Client: The target is a DUF4440 domain-containing protein from Cyclobacteriaceae: MDDVLITTGAGTLISGKKALQDYIKRASGPKMYWIRTPEEIKVNPESKLAWETGTWKGYFEDSDKPVVGGNYSAQWTKKSGIWLIQSQLFVTLTLE

The starting binder is a nanobody, numbered sequentially along its chain: QVQLQESGGGLVQAGGSLRLSCAASGNISSAIIAGWYRQAPGKEREFVAGIFLNGATYYADSVKGRFTISRDNAKNTVYLQMNSLKPEDTAVYYCAVSWDPVINDSDPNTYWGQGTQVTVSS

Modelled complex:
């Protein structure tokens, strides 16, 4: 979404697709991959909105052991005819 | 508000060792990632080593087996032990910390040190 809203796990606000692309481009460090695990998804078909909550974990590219993680929530919209994330909020928590 | 100050740089002969320290003015024990970066003249700054809050470490291929990152939360300090140094390791070394899981110049949760010079002679 061109007007997507993201908050990072420490609360940094990234507003818009261009700002998100620029943020990703300026990131530095080891290559990582990220897995979100949905725990609850609720859909309102009349408003064409969905609410998703779950956990997220980050991994070094060559490892299956997570190094960071936390909780997330997402609001999806089907306004354009396909489901797209309109906003996504992360929080970093202690891994167990 | 965190200020980072590197120390331990200097001139060393090839094959030698140095230990860099990064002391923080504020508590960094909860920072998600701490890392070391380096910049040689005329080159872009590059990743060297990183350590996550859970203790997991990651290294650039060029330094694996020679460099060790660690952190001491009681001393509020991040270290880089550099062994078997080569002339190619000559650079200004910067420490960085972030409360986001990436080091990012555009993120107010990322902080950088001022750098310390490491020079490795033949």
């Amino acid at each position: 979404m061109d007007d997507v809203l993201i908050t990072t796990g420490a609360g940094t606000l990234i507003s818009g697709k261009k700002a998100l692309q620029d943020y990703i481009k300026r990131a530095s460090g080891p290559k990582m991959y990220w897995i979100r695990t949905p725990e609850e998804i609720k859909v309102n078909p009349e408003s064409k909105l969905a609410w998703e909550t779950g956990t997220w974990k980050g991994y070094f590219e060559d490892s299956d052991k997570p190094v960071v993680g936390g909780n997330y929530s997402a609001q999806w919209t089907k306004k354009s005819g396909i489901w797209l994330i309109q906003s996504q909020l992360f929080v970093t928590l202690t891994l167990e | 508000q965190v200020q980072l100050q590197e120390s331990g740089g200097g001139l060393v002969q090839a094959g030698g060792s140095l230990r860099l320290s990064c002391a923080a003015s504020g508590n960094i024990s909860s920072a998600i990632i701490a890392g070391w970066y380096r910049q040689a003249p005329g080159k872009e700054r590059e990743f060297v080593a990183g350590i996550f809050l859970n203790g997991a470490t990651y290294y650039a291929d060029s330094v694996k087996g020679r460099f060790t990152i660690s952190r001491d939360n009681a001393k509020n300090t991040v270290y880089l032990q550099m062994n078997s140094l080569k002339p190619e390791d000559t650079a200004v070394y910067y420490c960085a910390v972030s409360w986001d899981p990436v080091i990012n110049d555009s993120d107010p949760n990322t902080y950088w040190g001022q750098g310390t010079q490491v020079t490795v002679s033949s």

Consultant: The structures and binding effects here are all model predictions, so experiments might show something different.

Client: The first mutant of the binder has S30->N, F52->Y and D105->P. S30 has no steady contact, F52 in CDR2 lies against target M32, F60, V67 and V68, and D105 in CDR3 grazes target R26. Does the set help, hurt or make no difference?

Consultant: It's predicted to be neutral, so the starting design remains the parent sequence. Y52 keeps the same four partners, as a similar ring might. P105 rests on target R26, while binder P101 and V102 pick up target W56 and W34 respectively, without an overall gain.

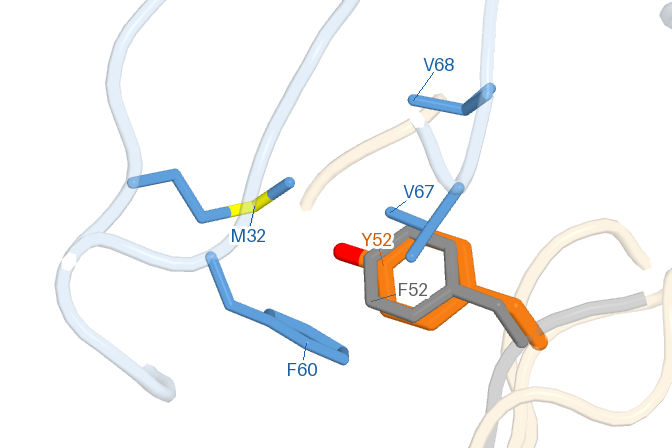
F52->Y is shown with the old side chain in gray, the new one in orange, and target M32, F60, V67 and V68 in blue. These views use one predicted model apiece and draw its polar contacts as dashes; some don't hold up in repeat predictions, and the text doesn't count them.

Client: In CDR3, N104 hydrogen-bonds to the backbone of target Y23 and touches Y23, R26 and A27, while P108 meets target T12. Does binding get worse or better with N104->F and P108->L?

Consultant: Worse, most likely, and no reliable pose is predicted. Phenylalanine lacks asparagine's hydrogen-bonding amide and leucine frees a backbone that proline restrains, so either could be responsible.

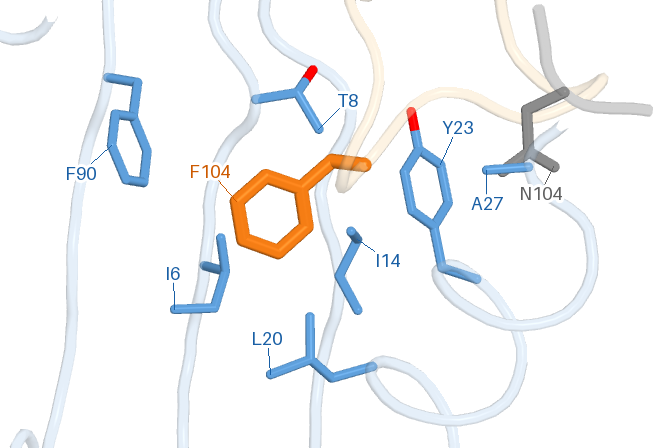
N104->F is overlaid on the parent pose near target L20, Y23 and A27.

Client: Do F52->L and N104->M weaken or strengthen binding? They replace the ring beside target F60 and the amide beside target Y23.

Consultant: They weaken it in the prediction, leaving the new contacts uncertain. Both side chains suit nonpolar surroundings, but losing the flat ring, the hydrogen bond or both may be costly.

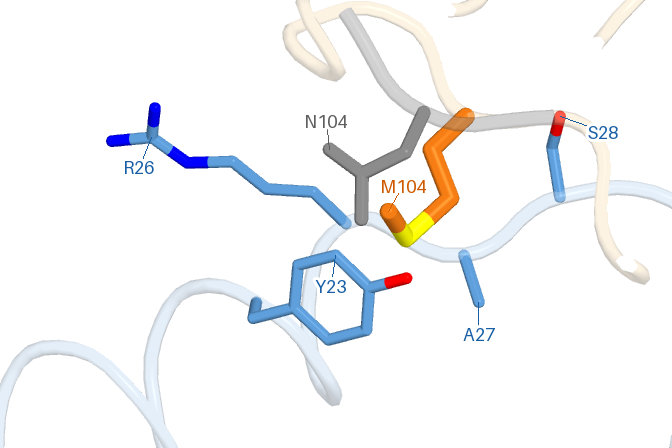
N104->M is shown with target Y23, R26, A27 and S28.

Client: Binder S106 hydrogen-bonds to target R26, and binder D107 to target T12 and Y23. With S106->V and D107->S, would the complex be more or less stable?

Consultant: Less stable, by prediction, with no dependable structure to inspect. Valine has no hydroxyl and serine has less reach than aspartate, so together they may thin out the loop's polar contacts.

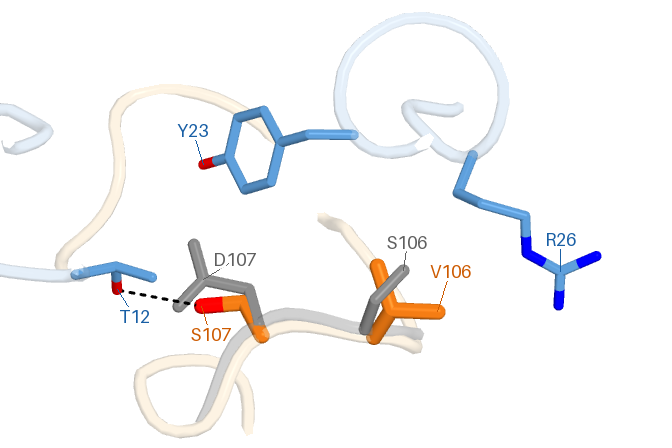
D107->S and S106->V appear with target T12, Y23 and R26.

Client: Binder D100 hydrogen-bonds to target T8 and the backbone of G9 and A10, while binder D107 holds target T12 and Y23. Is binding better after D100->E and D107->E, or not?

Consultant: It's not. It's predicted to be worse, and the placement is unclear. Both charges survive, so lengthening the two side chains at once may spoil the hydrogen-bond geometry.

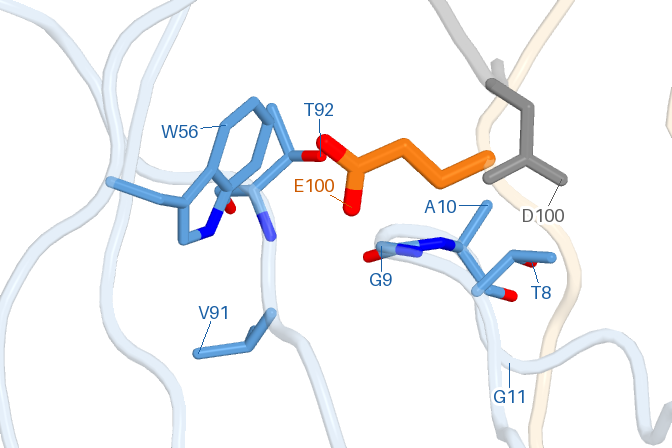
D100->E is overlaid on the parent pose near target T8, G9 and A10.

Client: Binder D105 only brushes target R26, and binder P108 sits on target T12. How do you rate D105->E with P108->Y: helps, hurts or neutral?

Consultant: It hurts predicted binding, and no clear pose emerges. Swapping compact proline for bulky tyrosine is the more drastic substitution, though its effect isn't isolated.

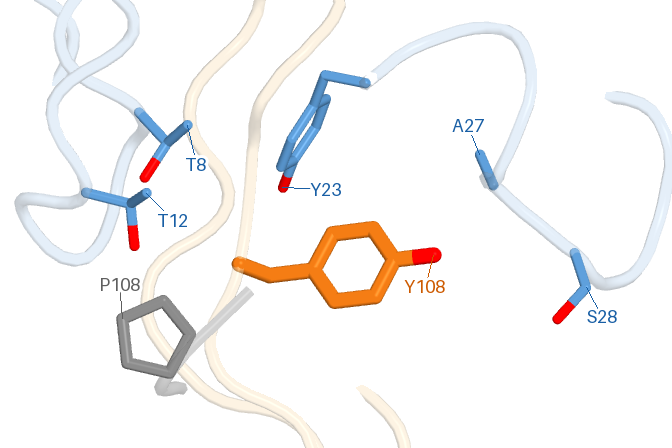
P108->Y is laid onto the parent pose near target T8, T12 and Y23.

Client: Can you tell me whether binding gets worse or better with Y58->K and S106->L? Y58 in CDR2 covers target P30 and F60, and S106 bonds to target R26.

Consultant: Better, the prediction says, and this mutant becomes the parent sequence. K58 keeps both contacts and adds a salt bridge to target D62. L106 spreads over target D22, Y23 and R26, although binder V102 loses target Y23. The charge pair, the broader packing or both could explain the gain.

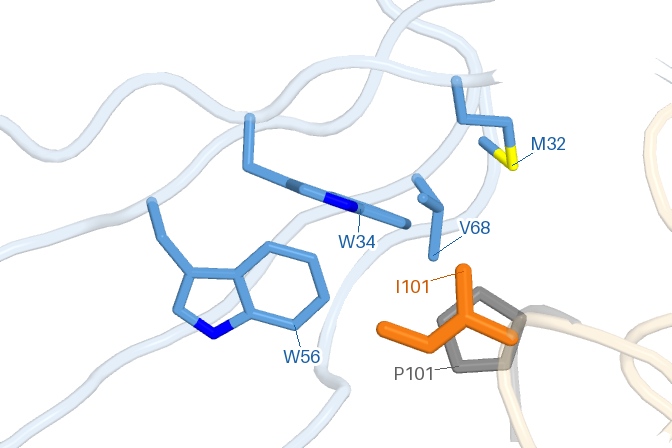
P101->I is shown with target M32, W34, W56 and V68.

Client: Returning briefly to the starting design as the parent sequence, take F52->L, P101->I and D107->S, which precedes that lysine mutant. F52 touches the patch around target F60, P101 meets target W34 and V68, and D107 bonds to target T12 and Y23. Does the trio weaken or strengthen binding?

Consultant: It's expected to weaken it, with contacts too uncertain to read. Three contact sites change together, so none can be singled out. The sequence carried forward is the one with K58 and L106.

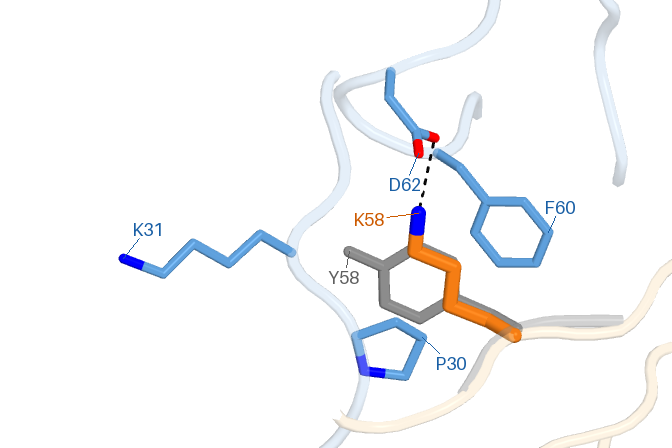
Y58->K is shown with target P30, K31, F60 and D62.

Client: Binder I103 pairs its backbone with target S28, and binder N109 touches target A10 and hydrogen-bonds to T12. Would I103->N and N109->H make the complex more or less stable?

Consultant: Far less stable, as modelled, with no trustworthy pose. Isoleucine's branching may help shape the loop for that backbone bond, and histidine may fit poorly in asparagine's place.

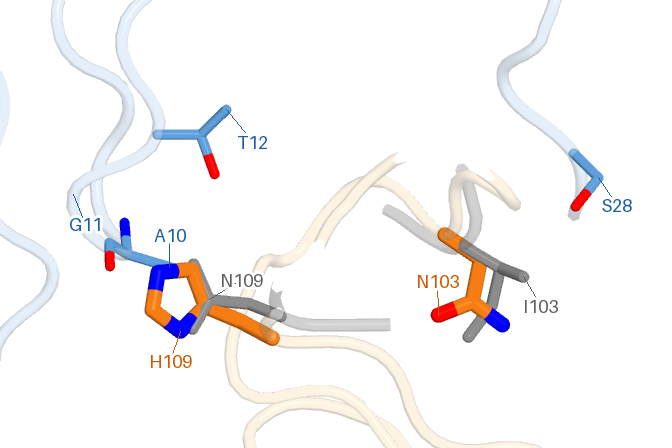
I103->N and N109->H appear with target A10, T12 and S28.

Client: Is binding better after D100->E and P101->S? D100 now bonds to target T8, T12 and the backbone of G9 and A10, and P101 rests on target W34 and V68.

Consultant: Better, yes, in the prediction, and both join the parent sequence. E100 keeps those bonds except the one to G9, and S101 keeps both partners, while binder I103 loses one bond to target S28. These contacts don't explain the gain. Removing proline may let the loop accommodate glutamate.

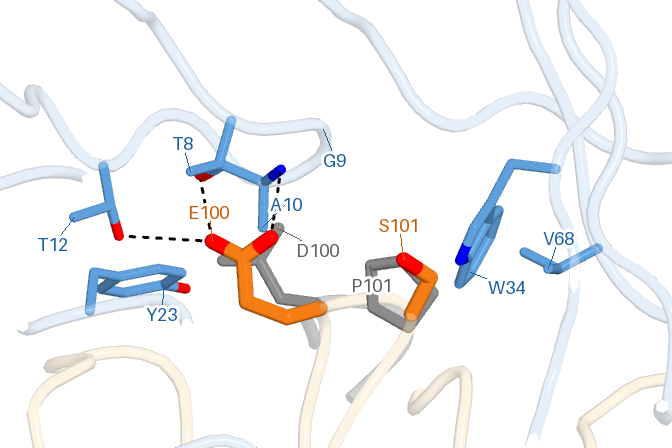
D100->E and P101->S appear with target T8, A10, T12, W34 and V68.

Client: Binder N104 lies along target Y23, R26 and A27, and binder N109 bonds to target T12 and the A10 backbone. Do N104->G and N109->D help, hurt or neither?

Consultant: They hurt predicted binding badly, and the arrangement is unresolved. Glycine gives up the side chain entirely, while aspartate loses a hydrogen-bond donor and adds charge to an already acidic loop. Either might unsettle CDR3.

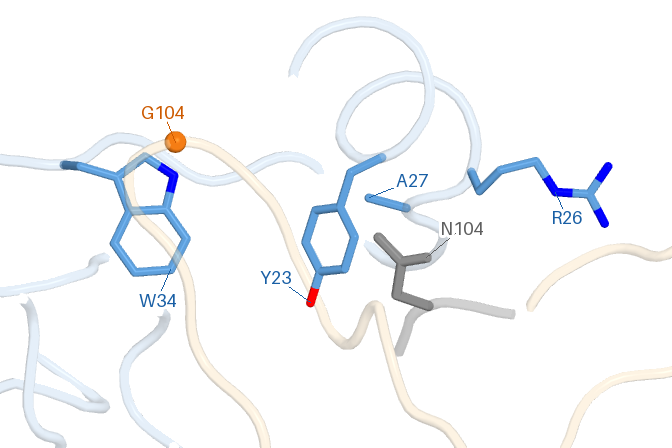
N104->G is overlaid on the parent pose near target Y23, R26 and A27.

Client: Does binding get worse or better with N54->F and E100->W? N54 touches target V67, and E100 bonds to target T8, A10 and T12.

Consultant: Much worse, most likely, with no convincing complex predicted. A large indole is probably a poor substitute for a carboxylate among threonine hydroxyls, though F54 may contribute.

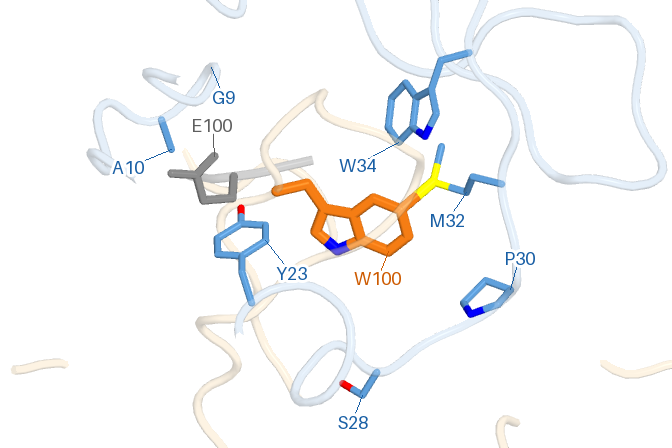
E100->W is shown with target G9, A10, Y23 and W34.

Client: Binder F52 contacts target M32, F60, V67 and V68, N54 meets target V67, and S101 meets target W34 and V68. Do F52->Y, N54->L and S101->R weaken or strengthen binding?

Consultant: They weaken it, as computed. Y52 reaches only target F60 and V67, L54 moves to target L95, and R101 adds target W56. Arginine's bulk and charge in this nonpolar patch may displace CDR2.

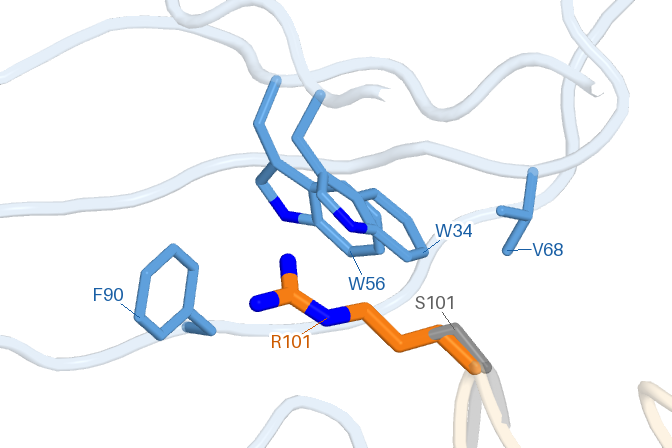
S101->R is shown with target W34, W56, V68 and F90.

Client: If E100->I and I103->L go in, is the complex more or less stable? E100 bonds to target T8, A10 and T12, and I103 to the backbone of target S28.

Consultant: Much less stable is the prediction, and the new contacts can't be assigned. Isoleucine cannot supply glutamate's side-chain hydrogen bonds, a plausible cost, and leucine may also alter the loop's shape.

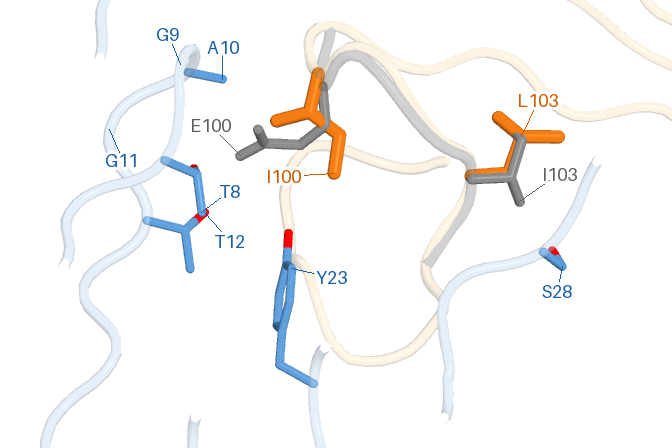
E100->I and I103->L appear with target T8, A10, T12 and S28.

Client: Is binding better after F52->V, V102->M and D107->S, or not? F52 covers target M32, F60, V67 and V68, V102 touches target A27 and W34, and D107 bonds to target T12 and Y23.

Consultant: Yes, it's predicted to be better, and all three enter the parent sequence. V52 keeps only target F60 and V67, but M102 adds target G29 and M32. S107 still bonds to target T12, and binder E100 takes over the bond to target Y23 while losing that to A10. Binder N54 leaves target V67. Methionine's reach may offset the smaller residues, since D107->S also appears in two poorer mutants.

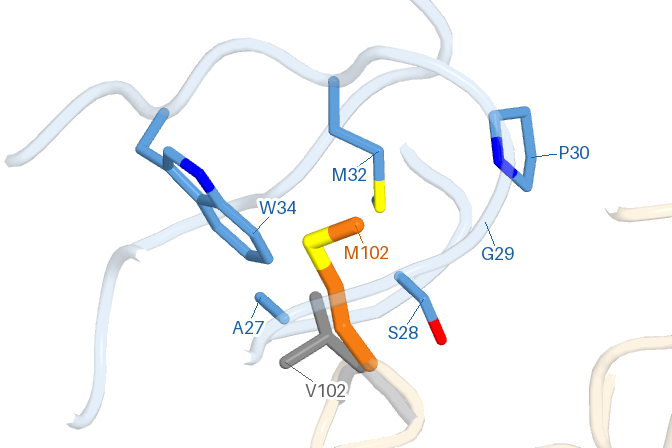
V102->M is shown with target A27, G29, M32 and W34.

Client: Binder A56 skims target F60 and V67, D105 now forms a salt bridge with target R26, and L106 covers target D22, Y23 and R26. Rate A56->G, D105->G and L106->Y: helps, hurts or neutral?

Consultant: It hurts greatly in the prediction, which offers no firm pose. The salt bridge is no longer possible, the glycines may loosen both loops, and tyrosine may be too large against the target helix.

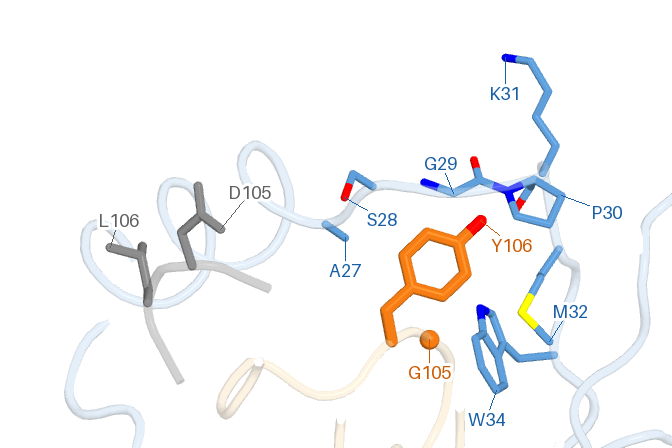
L106->Y and D105->G are laid onto the parent pose with target A27, S28, M32 and W34.

Client: I32 in CDR1 touches target T92, and binder T57 grazes target F60. Does binding get worse or better with I32->A and T57->I?

Consultant: Far worse, according to the prediction. Neither new residue holds a steady contact, although binder N54 regains target V67. So small a contact loss hardly explains the drop; the old residues may also support the loops.

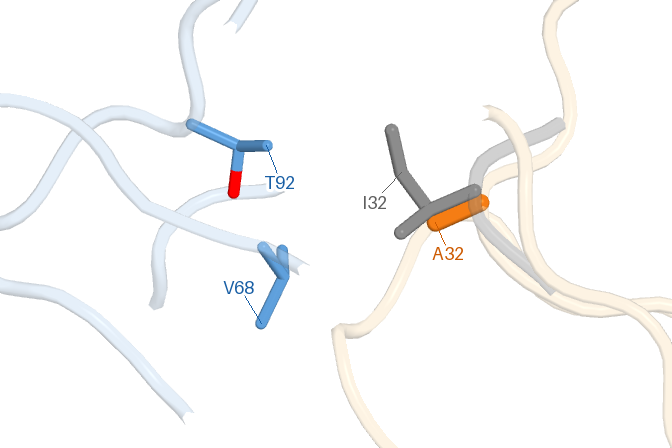
I32->A is shown with target V68 and T92.

Client: Do I33->V and V52->Y weaken or strengthen binding? I33 has no lasting target contact, and V52 meets target F60 and V67.

Consultant: They strengthen predicted binding, giving a new parent sequence. V33 stays out of contact, while Y52 adds target V68. Binder Y37 gains a hydrogen bond to target S28, N54 bonds to the backbone of target P66, and A56 settles on target F60. The ring probably fills this patch better, though V33 could help indirectly.

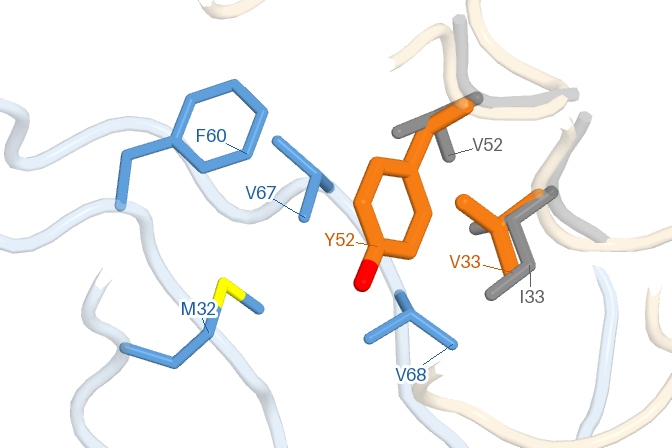
V52->Y and I33->V appear with target M32, F60, V67 and V68.

Client: Would Y52->I and I103->L make the complex more or less stable? Y52 lies on target F60, V67 and V68, and I103 pairs with the backbone of target S28.

Consultant: Far less stable, as modelled. L103 keeps the backbone bond, but I52 loses target V68. Binder Y37 and N54 lose their bonds to the target backbone, and binder F47 leaves target G29. Either substitution may shift how the nanobody sits.

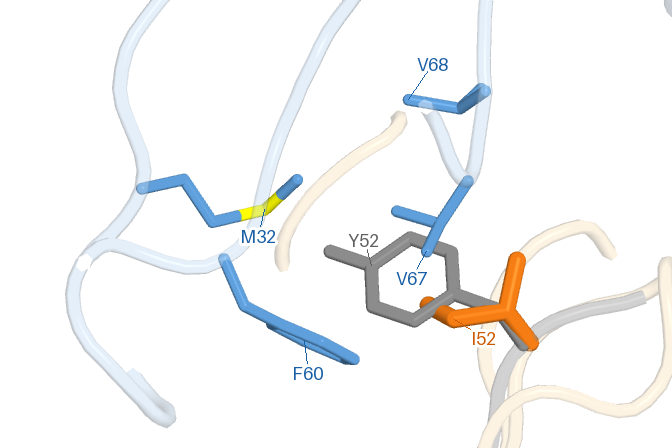
Y52->I is shown with target M32, F60, V67 and V68.

Client: Which design comes out best overall?

Consultant: The one carrying I33->V, F52->Y, Y58->K, D100->E, P101->S, V102->M, S106->L and D107->S. It is predicted to bind far better than the start, with a confidently modelled interface: QVQLQESGGGLVQAGGSLRLSCAASGNISSAIVAGWYRQAPGKEREFVAGIYLNGATKYADSVKGRFTISRDNAKNTVYLQMNSLKPEDTAVYYCAVSWESMINDLSPNTYWGQGTQVTVSS

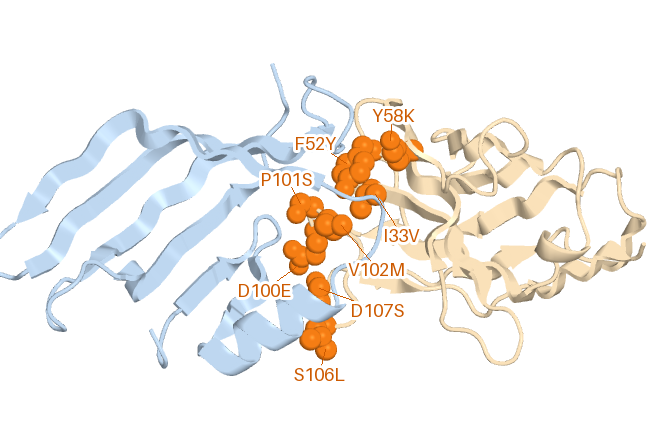
The whole complex shows the target in pale blue and the binder in pale orange, with side chains that differ from the start as orange spheres.

Client: What does this target want from a binder?

Consultant: The predictions favor a CDR3 that combines polar anchors with nonpolar packing. Binder E100 offers a carboxylate to target T8, T12 and Y23, with small polar residues at 107 and 109 also bonding to T12. Binder M102 reaches target M32 and W34, next to a small residue at 101. Along the target helix, they favor asparagine at 104, an acid at 105 facing target R26, and leucine at 106. Binder I103 and framework Y37 hold target S28.

Outside CDR3, they favor tyrosine at 52 against target F60, V67 and V68, lysine at 58 near target D62, and keeping I32. They disfavor mutants with hydrophobic residues at 100, arginine at 101, bulky residues at 108, added glycines, or replacements for I103, N104 or N109. Since every mutant combines substitutions, each of these preferences is an inference that may depend on its neighbors.